A phenylalanine, flanked by leucines and bordered by charged side chains, is the most distinctive residue of this largely helical site on prefoldin subunit 1 from jawed vertebrates. The binder was a nanobody, numbered here sequentially along its chain.

Target: MRMRSFFGLVKMAAPVDLELKKAFSELQAKVIETQQKVKLADIQIDQLNRTKKHAHLTDTEIMTLAEETRMYEGIGRMFILHPKEVIHNQLLEKQKIAEDKIKELEQRKSYLERSVKEAEDNIREMLMARRAQ

Starting nanobody: QVQLVESGGGLVQPGGSLRLSCAASGFTAGILLMGWYRQAPGKQRELVARFYVGGGTDYADSVKGRFTISGDNAKNTVYLQMNSLKPEDTAVYYCNALSFPNPDSDELYDYWGQGTQVTVSS

Predicted starting complex, target first:
């Protein structure tokens, strides 16, 4: 039950110039880099979403407090009394900052994926041109 | 050393589905693409689908919309999900990989599996 020594016939592709080999090496490197950067971006997005959710929940809790409830912000070993409205605005700002960073990370992911597709399309064209003979 | 191992072929009724798998091993220079070709009796071998290392795909017009190629780059494995099978899909299906023999080679080679029979009975 033995194929010939190489499990089917190995056929040499048309001779490949250095341009195609270079393009292939660059695509492989770009795929690896993109996978790593997308994975890191996803971790960062998850962290930012948790930050956003916690800020939102804290803000919701604060907005249900009675008017006479005093709020303090810790600064080292001191506390500064803040009006309820100031704390609310700080939490809204925190959520906005997180959301803006998420949007930037998503845009970076999209750019990286498009770059891989463009490099792959170039190789597809080079392969088609060499095999059309 | 270099191996392409196909699995998943068989006999199925028209309208049925099959999923082919191909696992590559022994490649030291990385694989540019993997794909599936098929050859029916008395016909030339024809492309069915390709899966590029970057995730791109190509399909023959005759299978577009019915077949889906996918891959797991970490395992050097590609899959061909074949749905809505027709008697004209009956053929030996061959796994193909396009790769350099080693990192120092300037020549790109096609590698072929042994083939797996797919039969769609009418």
């Amino acid at each position: 039950m033995r194929m010939r020594s190489f499990f089917g016939l190995v056929k040499m592709a048309a001779p490949v110039d250095l341009e195609l080999k270079k393009a292939f090496s660059e695509l492989q490197a770009k795929v690896i880099e993109t996978q790593q950067k997308v994975k890191l971006a996803d971790i960062q997005i998850d962290q930012l979403n948790r930050t956003k959710k916690h800020a939102h929940l804290t803000d919701t809790e604060i907005m249900t407090l009675a008017e006479e409830t005093r709020m303090y912000e810790g600064i080292g070993r001191m506390f500064i009394l803040h009006p309820k409205e100031v704390i609310h605005n700080q939490l809204l700002e925190k959520q906005k900052i997180a959301e803006d960073k998420i949007k930037e990370l998503e845009q970076r992911k999209s750019y990286l994926e498009r770059s891989v597709k463009e490099a792959e399309d170039n190789i597809r064209e080079m392969l088609m041109a060499r095999r059309a003979q | 050393q270099v191996q392409l191992v196909e699995s998943g072929g068989g006999l199925v009724q028209p309208g049925g589905s099959l999923r082919l798998s191909c696992a590559a091993s022994g490649f030291t220079a990385g694989i540019l693409l993997m794909g599936w070709y098929r050859q029916a009796p008395g016909k030339q071998r024809e492309l069915v689908a390709r899966f590029y290392v970057g995730g791109g795909t190509d399909y023959a017009d005759s299978v577009k919309g019915r077949f889906t190629i996918s891959g797991d780059n970490a395992k050097n494995t590609v899959y061909l999900q074949m749905n809505s099978l027709k008697p004209e899909d009956t053929a030996v299906y061959y796994c193909n990989a396009l790769s350099f023999p080693n990192p120092d080679s300037d020549e790109l080679y096609d590698y072929w599996g042994q083939g797996t029979q797919v039969t769609v009975s009418s």

Initially, CDR1 lay against that phenylalanine, the target's Phe24. CDR2 met target Glu120 and Arg124, while CDR3 reached target Lys21, Arg131 and the N-terminal stretch. All structures and binding effects here are model predictions, and experiments might show otherwise.

## P103D and L108V

Both swaps fell in CDR3, where Pro103 made a backbone hydrogen bond to target Lys21 and Leu108 rested on target Val16 and Leu20. Relative to the starting design, the predicted interaction was neither stronger nor weaker, so neither was kept. In a shifted pose, Asp103 retained the bond, which needs no particular side chain. Val108 touched target Leu20 and Arg130, and its backbone bonded to Asp17 and Arg130. The contacts seemed rearranged without net benefit.

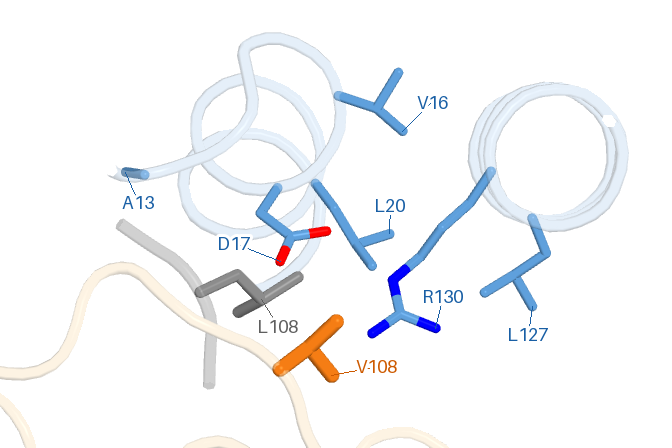
L108V near target Val16, Asp17, Leu20 and Arg130, with the old side chain gray, the new one orange and target residues blue. These views use one predicted model apiece and draw its polar contacts as dashes; the text counts only contacts that most of the models share.

## L32D and G54H

Leu32 in CDR1 sat against target Phe24 and Ile123, and the backbone of Gly54 in CDR2 bonded to target Glu120. The prediction was that these swaps greatly weakened binding. No reliable pose emerged. Burying a carboxylate against hydrophobic residues is costly, though histidine might also have crowded the CDR2 turn.

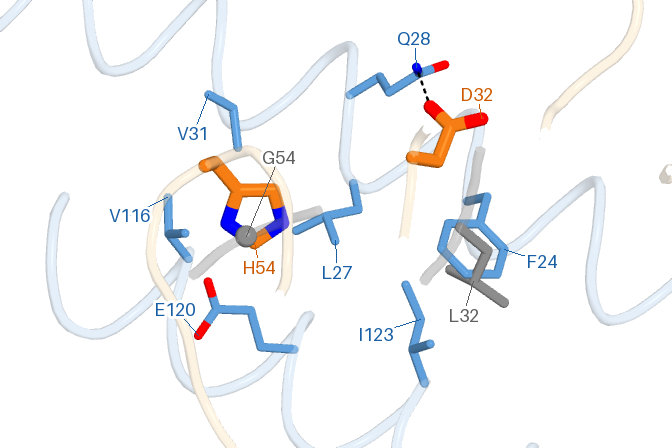
G54H and L32D with target Phe24, Leu27, Glu120 and Ile123.

## A29S and N102S

Neither Ala29 in CDR1 nor Asn102 in CDR3 had a lasting contact with the target. Set against the running best, this variant's computed binding was judged equivalent, and it was dropped. The pose moved, but both serines stayed clear of the target, which probably explains the indifference.

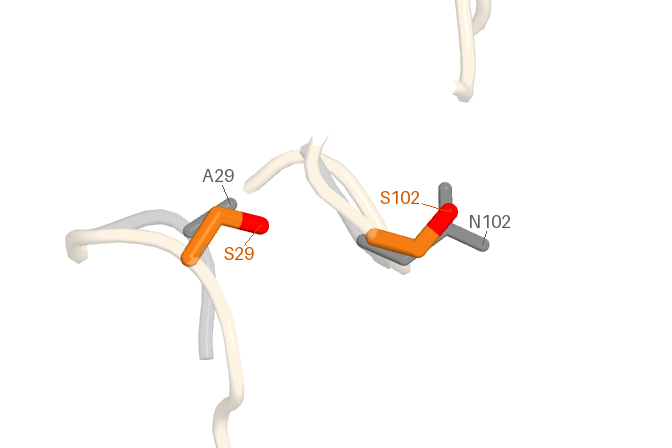
A29S and N102S, with no target residue near enough to draw.

## Y52V and D110S

Tyr52 in CDR2 lay along target Glu120 and Arg124, while Asp110 in CDR3 formed a salt bridge with target Arg131. Compared with the running best, the modelled interaction was far weaker. The nanobody could not be placed with confidence. A broad ring and a charge pair had gone together, and either loss might have been responsible.

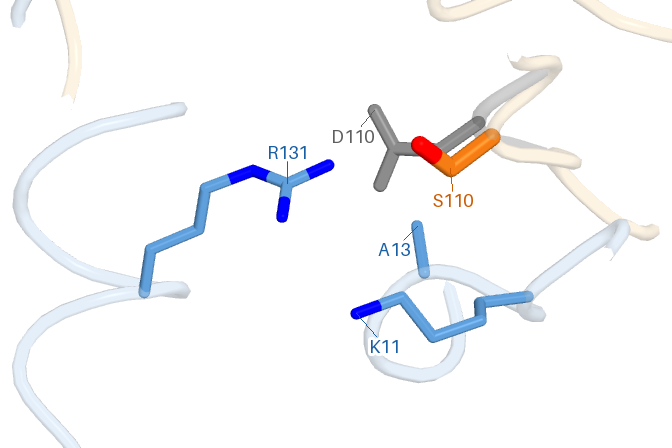
D110S, shown as an overlay, with target Lys11, Ala13 and Arg131.

## G55R and F100G

Gly55 in CDR2 bonded through its backbone to target Glu120, and Phe100 in CDR3 leaned on target Lys21 and Phe24. These swaps were expected to weaken binding severely, and the complex had no dependable pose. Glycine would strip away an aromatic contact and loosen CDR3, while arginine would bring bulk and positive charge near target Lys117.

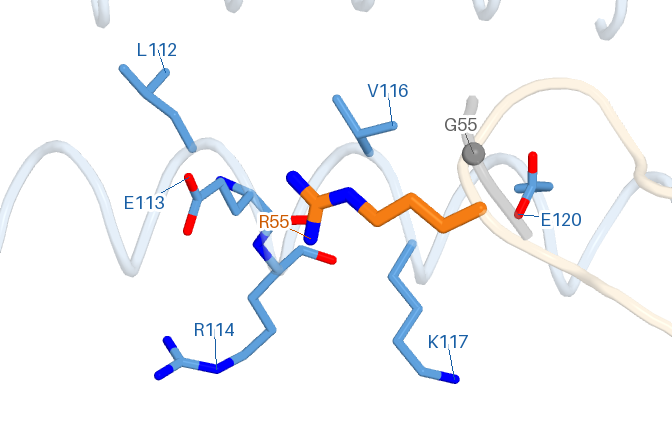
G55R, shown as an overlay, with target Glu113, Val116, Lys117 and Glu120.

## G55R and L108I

Here arginine again replaced Gly55, beside target Glu120, and isoleucine replaced Leu108, which touched target Val16 and Leu20. Weighed against the running best, predicted binding came out far worse, with no convincing placement. Since isoleucine is conservative and valine had been tolerated there, my suspicion fell on the recurring arginine, although it was never tested alone.

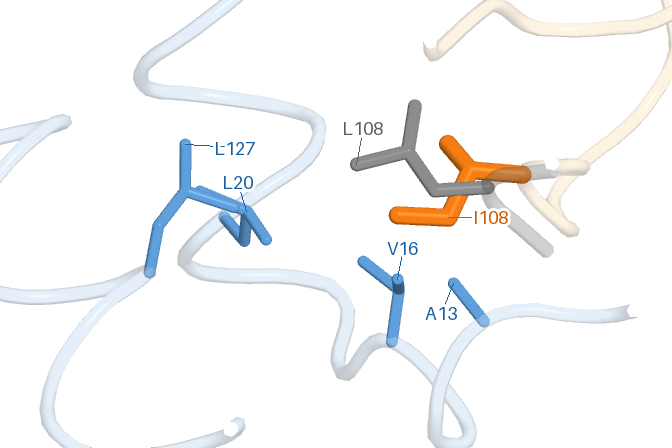
L108I, shown as an overlay, with target Val16, Leu20 and Leu127.

## L108N and Y111N

Two CDR3 residues became asparagine: Leu108, against target Val16 and Leu20, and Tyr111, against target Val10. Relative to the running best, the computed interaction was much weaker. No pose could be trusted. Small polar amides would plausibly cover these hydrophobic partners poorly, but the two effects could not be separated.

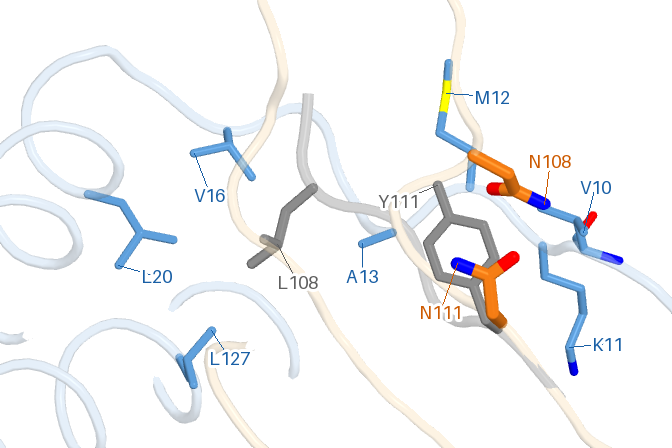
L108N and Y111N, shown as an overlay, with target Val10, Val16 and Leu20.

## A29G and E107S

Ala29 in CDR1 and Glu107 in CDR3 both lacked a consistent partner on the target. The prediction was that these swaps strengthened binding, and the variant became the running best. Gly29 grazed target Phe24 and Gln28, while Ser107 still had no regular contact. As the pose shifted, the binder's Phe100 gained target Leu20, and its Gly55 lost the bond to Glu120. Those contacts hardly explained the gain, though smaller side chains may have let the loops settle differently.

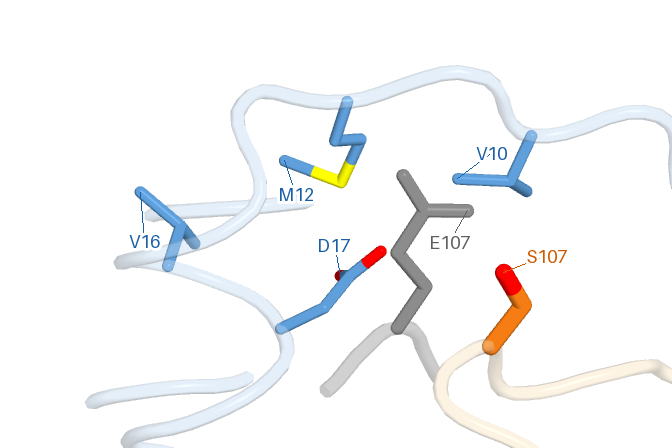
E107S with target Val10, Met12, Val16 and Asp17.

## L32G and Y109L

In the new running best, Leu32 rested on target Phe24 and Leu127, while Tyr109 in CDR3 had no stable contact. This variant's modelled binding was judged far worse, and no credible pose was found. Removing the leucine side chain from the hydrophobic patch seemed the likelier cause, since the tyrosine had little contact to lose.

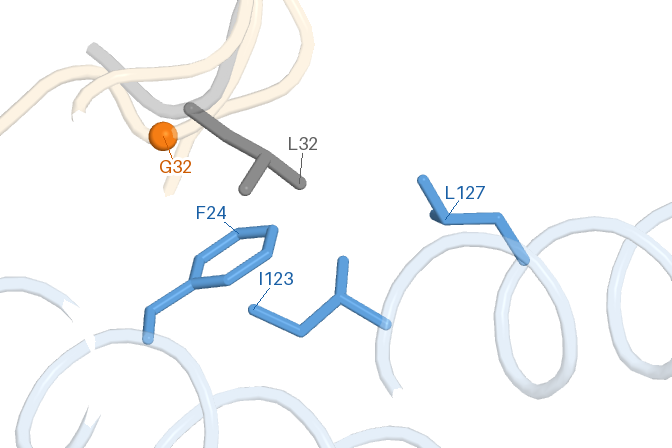
L32G with target Phe24, Ile123 and Leu127.

## I31M and Y52Q

Ile31 in CDR1 only brushed target Phe24, whereas Tyr52 now lay on target Arg124 and Leu127. Against the running best, the predicted interaction was weaker. Met31 remained marginal, Gln52 scarcely reached Arg124, and the binder's Val53 traded target Leu27 for Glu120. As with the earlier valine at position 52, losing the flat ring offered a reasonable explanation.

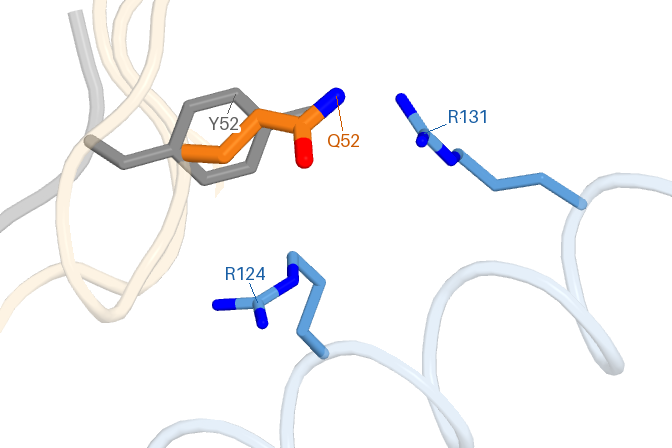
Y52Q, shown as an overlay, with target Arg124 and Arg131.

## G56D and Y109E

Gly56 in CDR2 made only glancing contact with target Arg124, and Tyr109 had no persistent partner. These swaps were expected to strengthen binding, and both were carried forward. Asp56 formed salt bridges with target Lys117 and Arg124, despite nearby Asp121, and Glu109 paired with target Lys11. The pose shifted, bringing the binder's Arg50 onto target Arg131 and its Leu108 onto Asp17, while its Asp110 lost the bridge to Arg131. Matching acids to basic neighbours probably helped, though neither swap could claim the credit alone.

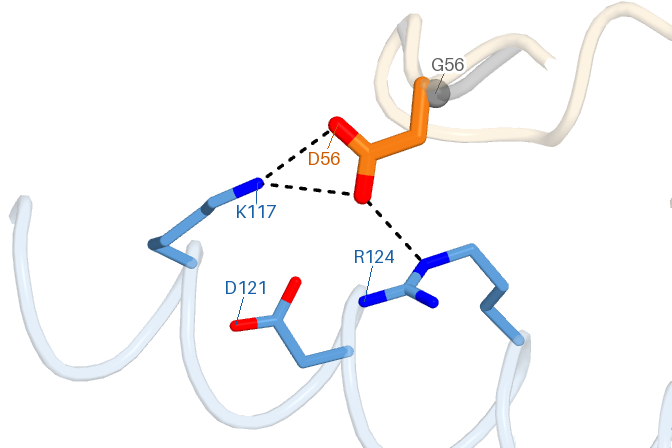
G56D, shown as an overlay, with target Lys117, Asp121 and Arg124.

## L32K and S105Y

Leu32 by now touched target Leu20, Phe24 and Leu127, and Ser105 in CDR3 made a backbone hydrogen bond to target Lys21. Compared with the running best, computed binding was judged much poorer, without a reliable pose. Lysine would put a charge into the hydrophobic patch, and tyrosine might have disturbed the loop around Lys21.

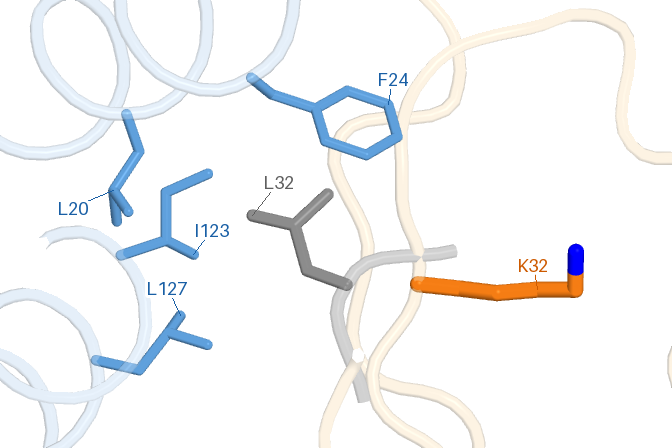
L32K, shown as an overlay, with target Leu20, Phe24, Ile123 and Leu127.

## L32F and L98F

Phenylalanine replaced both Leu32, on that same patch, and Leu98 in CDR3, which just reached target Leu127 and Arg130. Relative to the running best, the modelled interaction was far weaker. No placement was convincing. Both swaps preserved hydrophobic character, so I suspected that one ring or both were too bulky for the space.

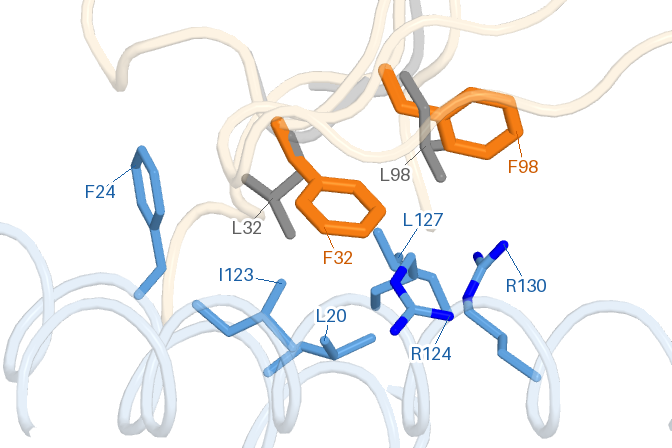
L32F and L98F, shown as an overlay, with target Leu20, Phe24, Leu127 and Arg130.

## L33E and V53I

Leu33 in CDR1 skimmed target Leu127 and Arg131, and Val53 in CDR2 sat against target Leu27 and Ile123. The prediction was that these swaps strengthened binding, making this the running best. Glu33 formed a salt bridge with Arg131, and Ile53 extended its packing to Phe24. The binder's Leu32 gained target Ile123, though its Leu108 stopped packing against Asp17 and Leu20. An acid at the rim and a fuller hydrophobic centre could both have contributed.

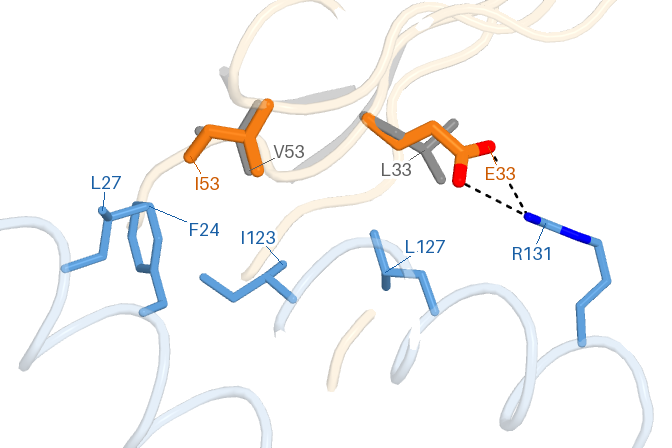
V53I and L33E with target Phe24, Leu27, Ile123 and Arg131.

## D56R and S107E

Asp56 bridged target Lys117 and Arg124 while lying near Asp121, and Ser107 lightly touched target Ala13 and Asp17. This variant's predicted binding was judged about equal to that of the running best, which stayed in place. Arg56 paired with Asp121 but sat close to the like-charged Arg124, and Glu107 rested on Ala13. The binder's Asp58 gained a bridge to Arg124, while its Asp106 lost one to Lys21. This mixed-charge surface apparently accommodated either sign at position 56.

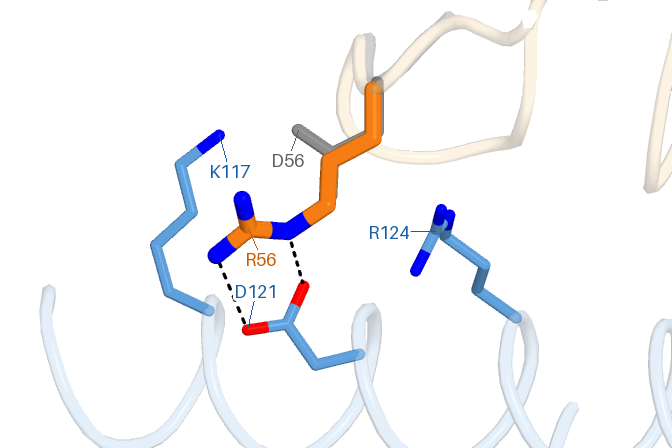
D56R with target Lys117, Asp121 and Arg124.

## What the target favored

The best design carried A29G, L33E, V53I, G56D, E107S and Y109E. Its predicted binding was far better than at the start, with moderate confidence in the interface.

Final nanobody: QVQLVESGGGLVQPGGSLRLSCAASGFTGGILEMGWYRQAPGKQRELVARFYIGGDTDYADSVKGRFTISGDNAKNTVYLQMNSLKPEDTAVYYCNALSFPNPDSDSLEDYWGQGTQVTVSS

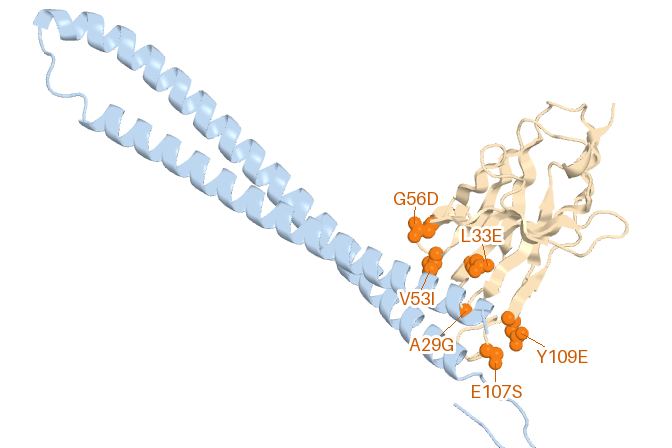
The final complex, target pale blue and binder pale orange, with side chains that differ from the start as orange spheres.

The predictions favor hydrophobic cover for target Leu20, Phe24, Leu27, Ile123 and Leu127, supplied by the binder's Leu32, Ile53 and Phe100, with the ring of Tyr52 across target Arg124 and Leu127.

Around that centre, they favor acids facing basic residues: the binder's Glu33 at target Arg131, Asp56 at Lys117 and Arg124, and Asp106 at Lys21. Arginine also served at position 56, and the bridge from Glu109 did not persist in the final model. CDR3 should keep its shape, since the backbones of binder residues 103, 105 and 108 bonded to target Lys21, Asp17 and Arg130.

With the caveat that every swap came paired, the predictions argue against making binder position 32 charged, tiny or aromatic, removing the rings at 52 or 100, putting arginine at 55, or making 108 and 111 polar together.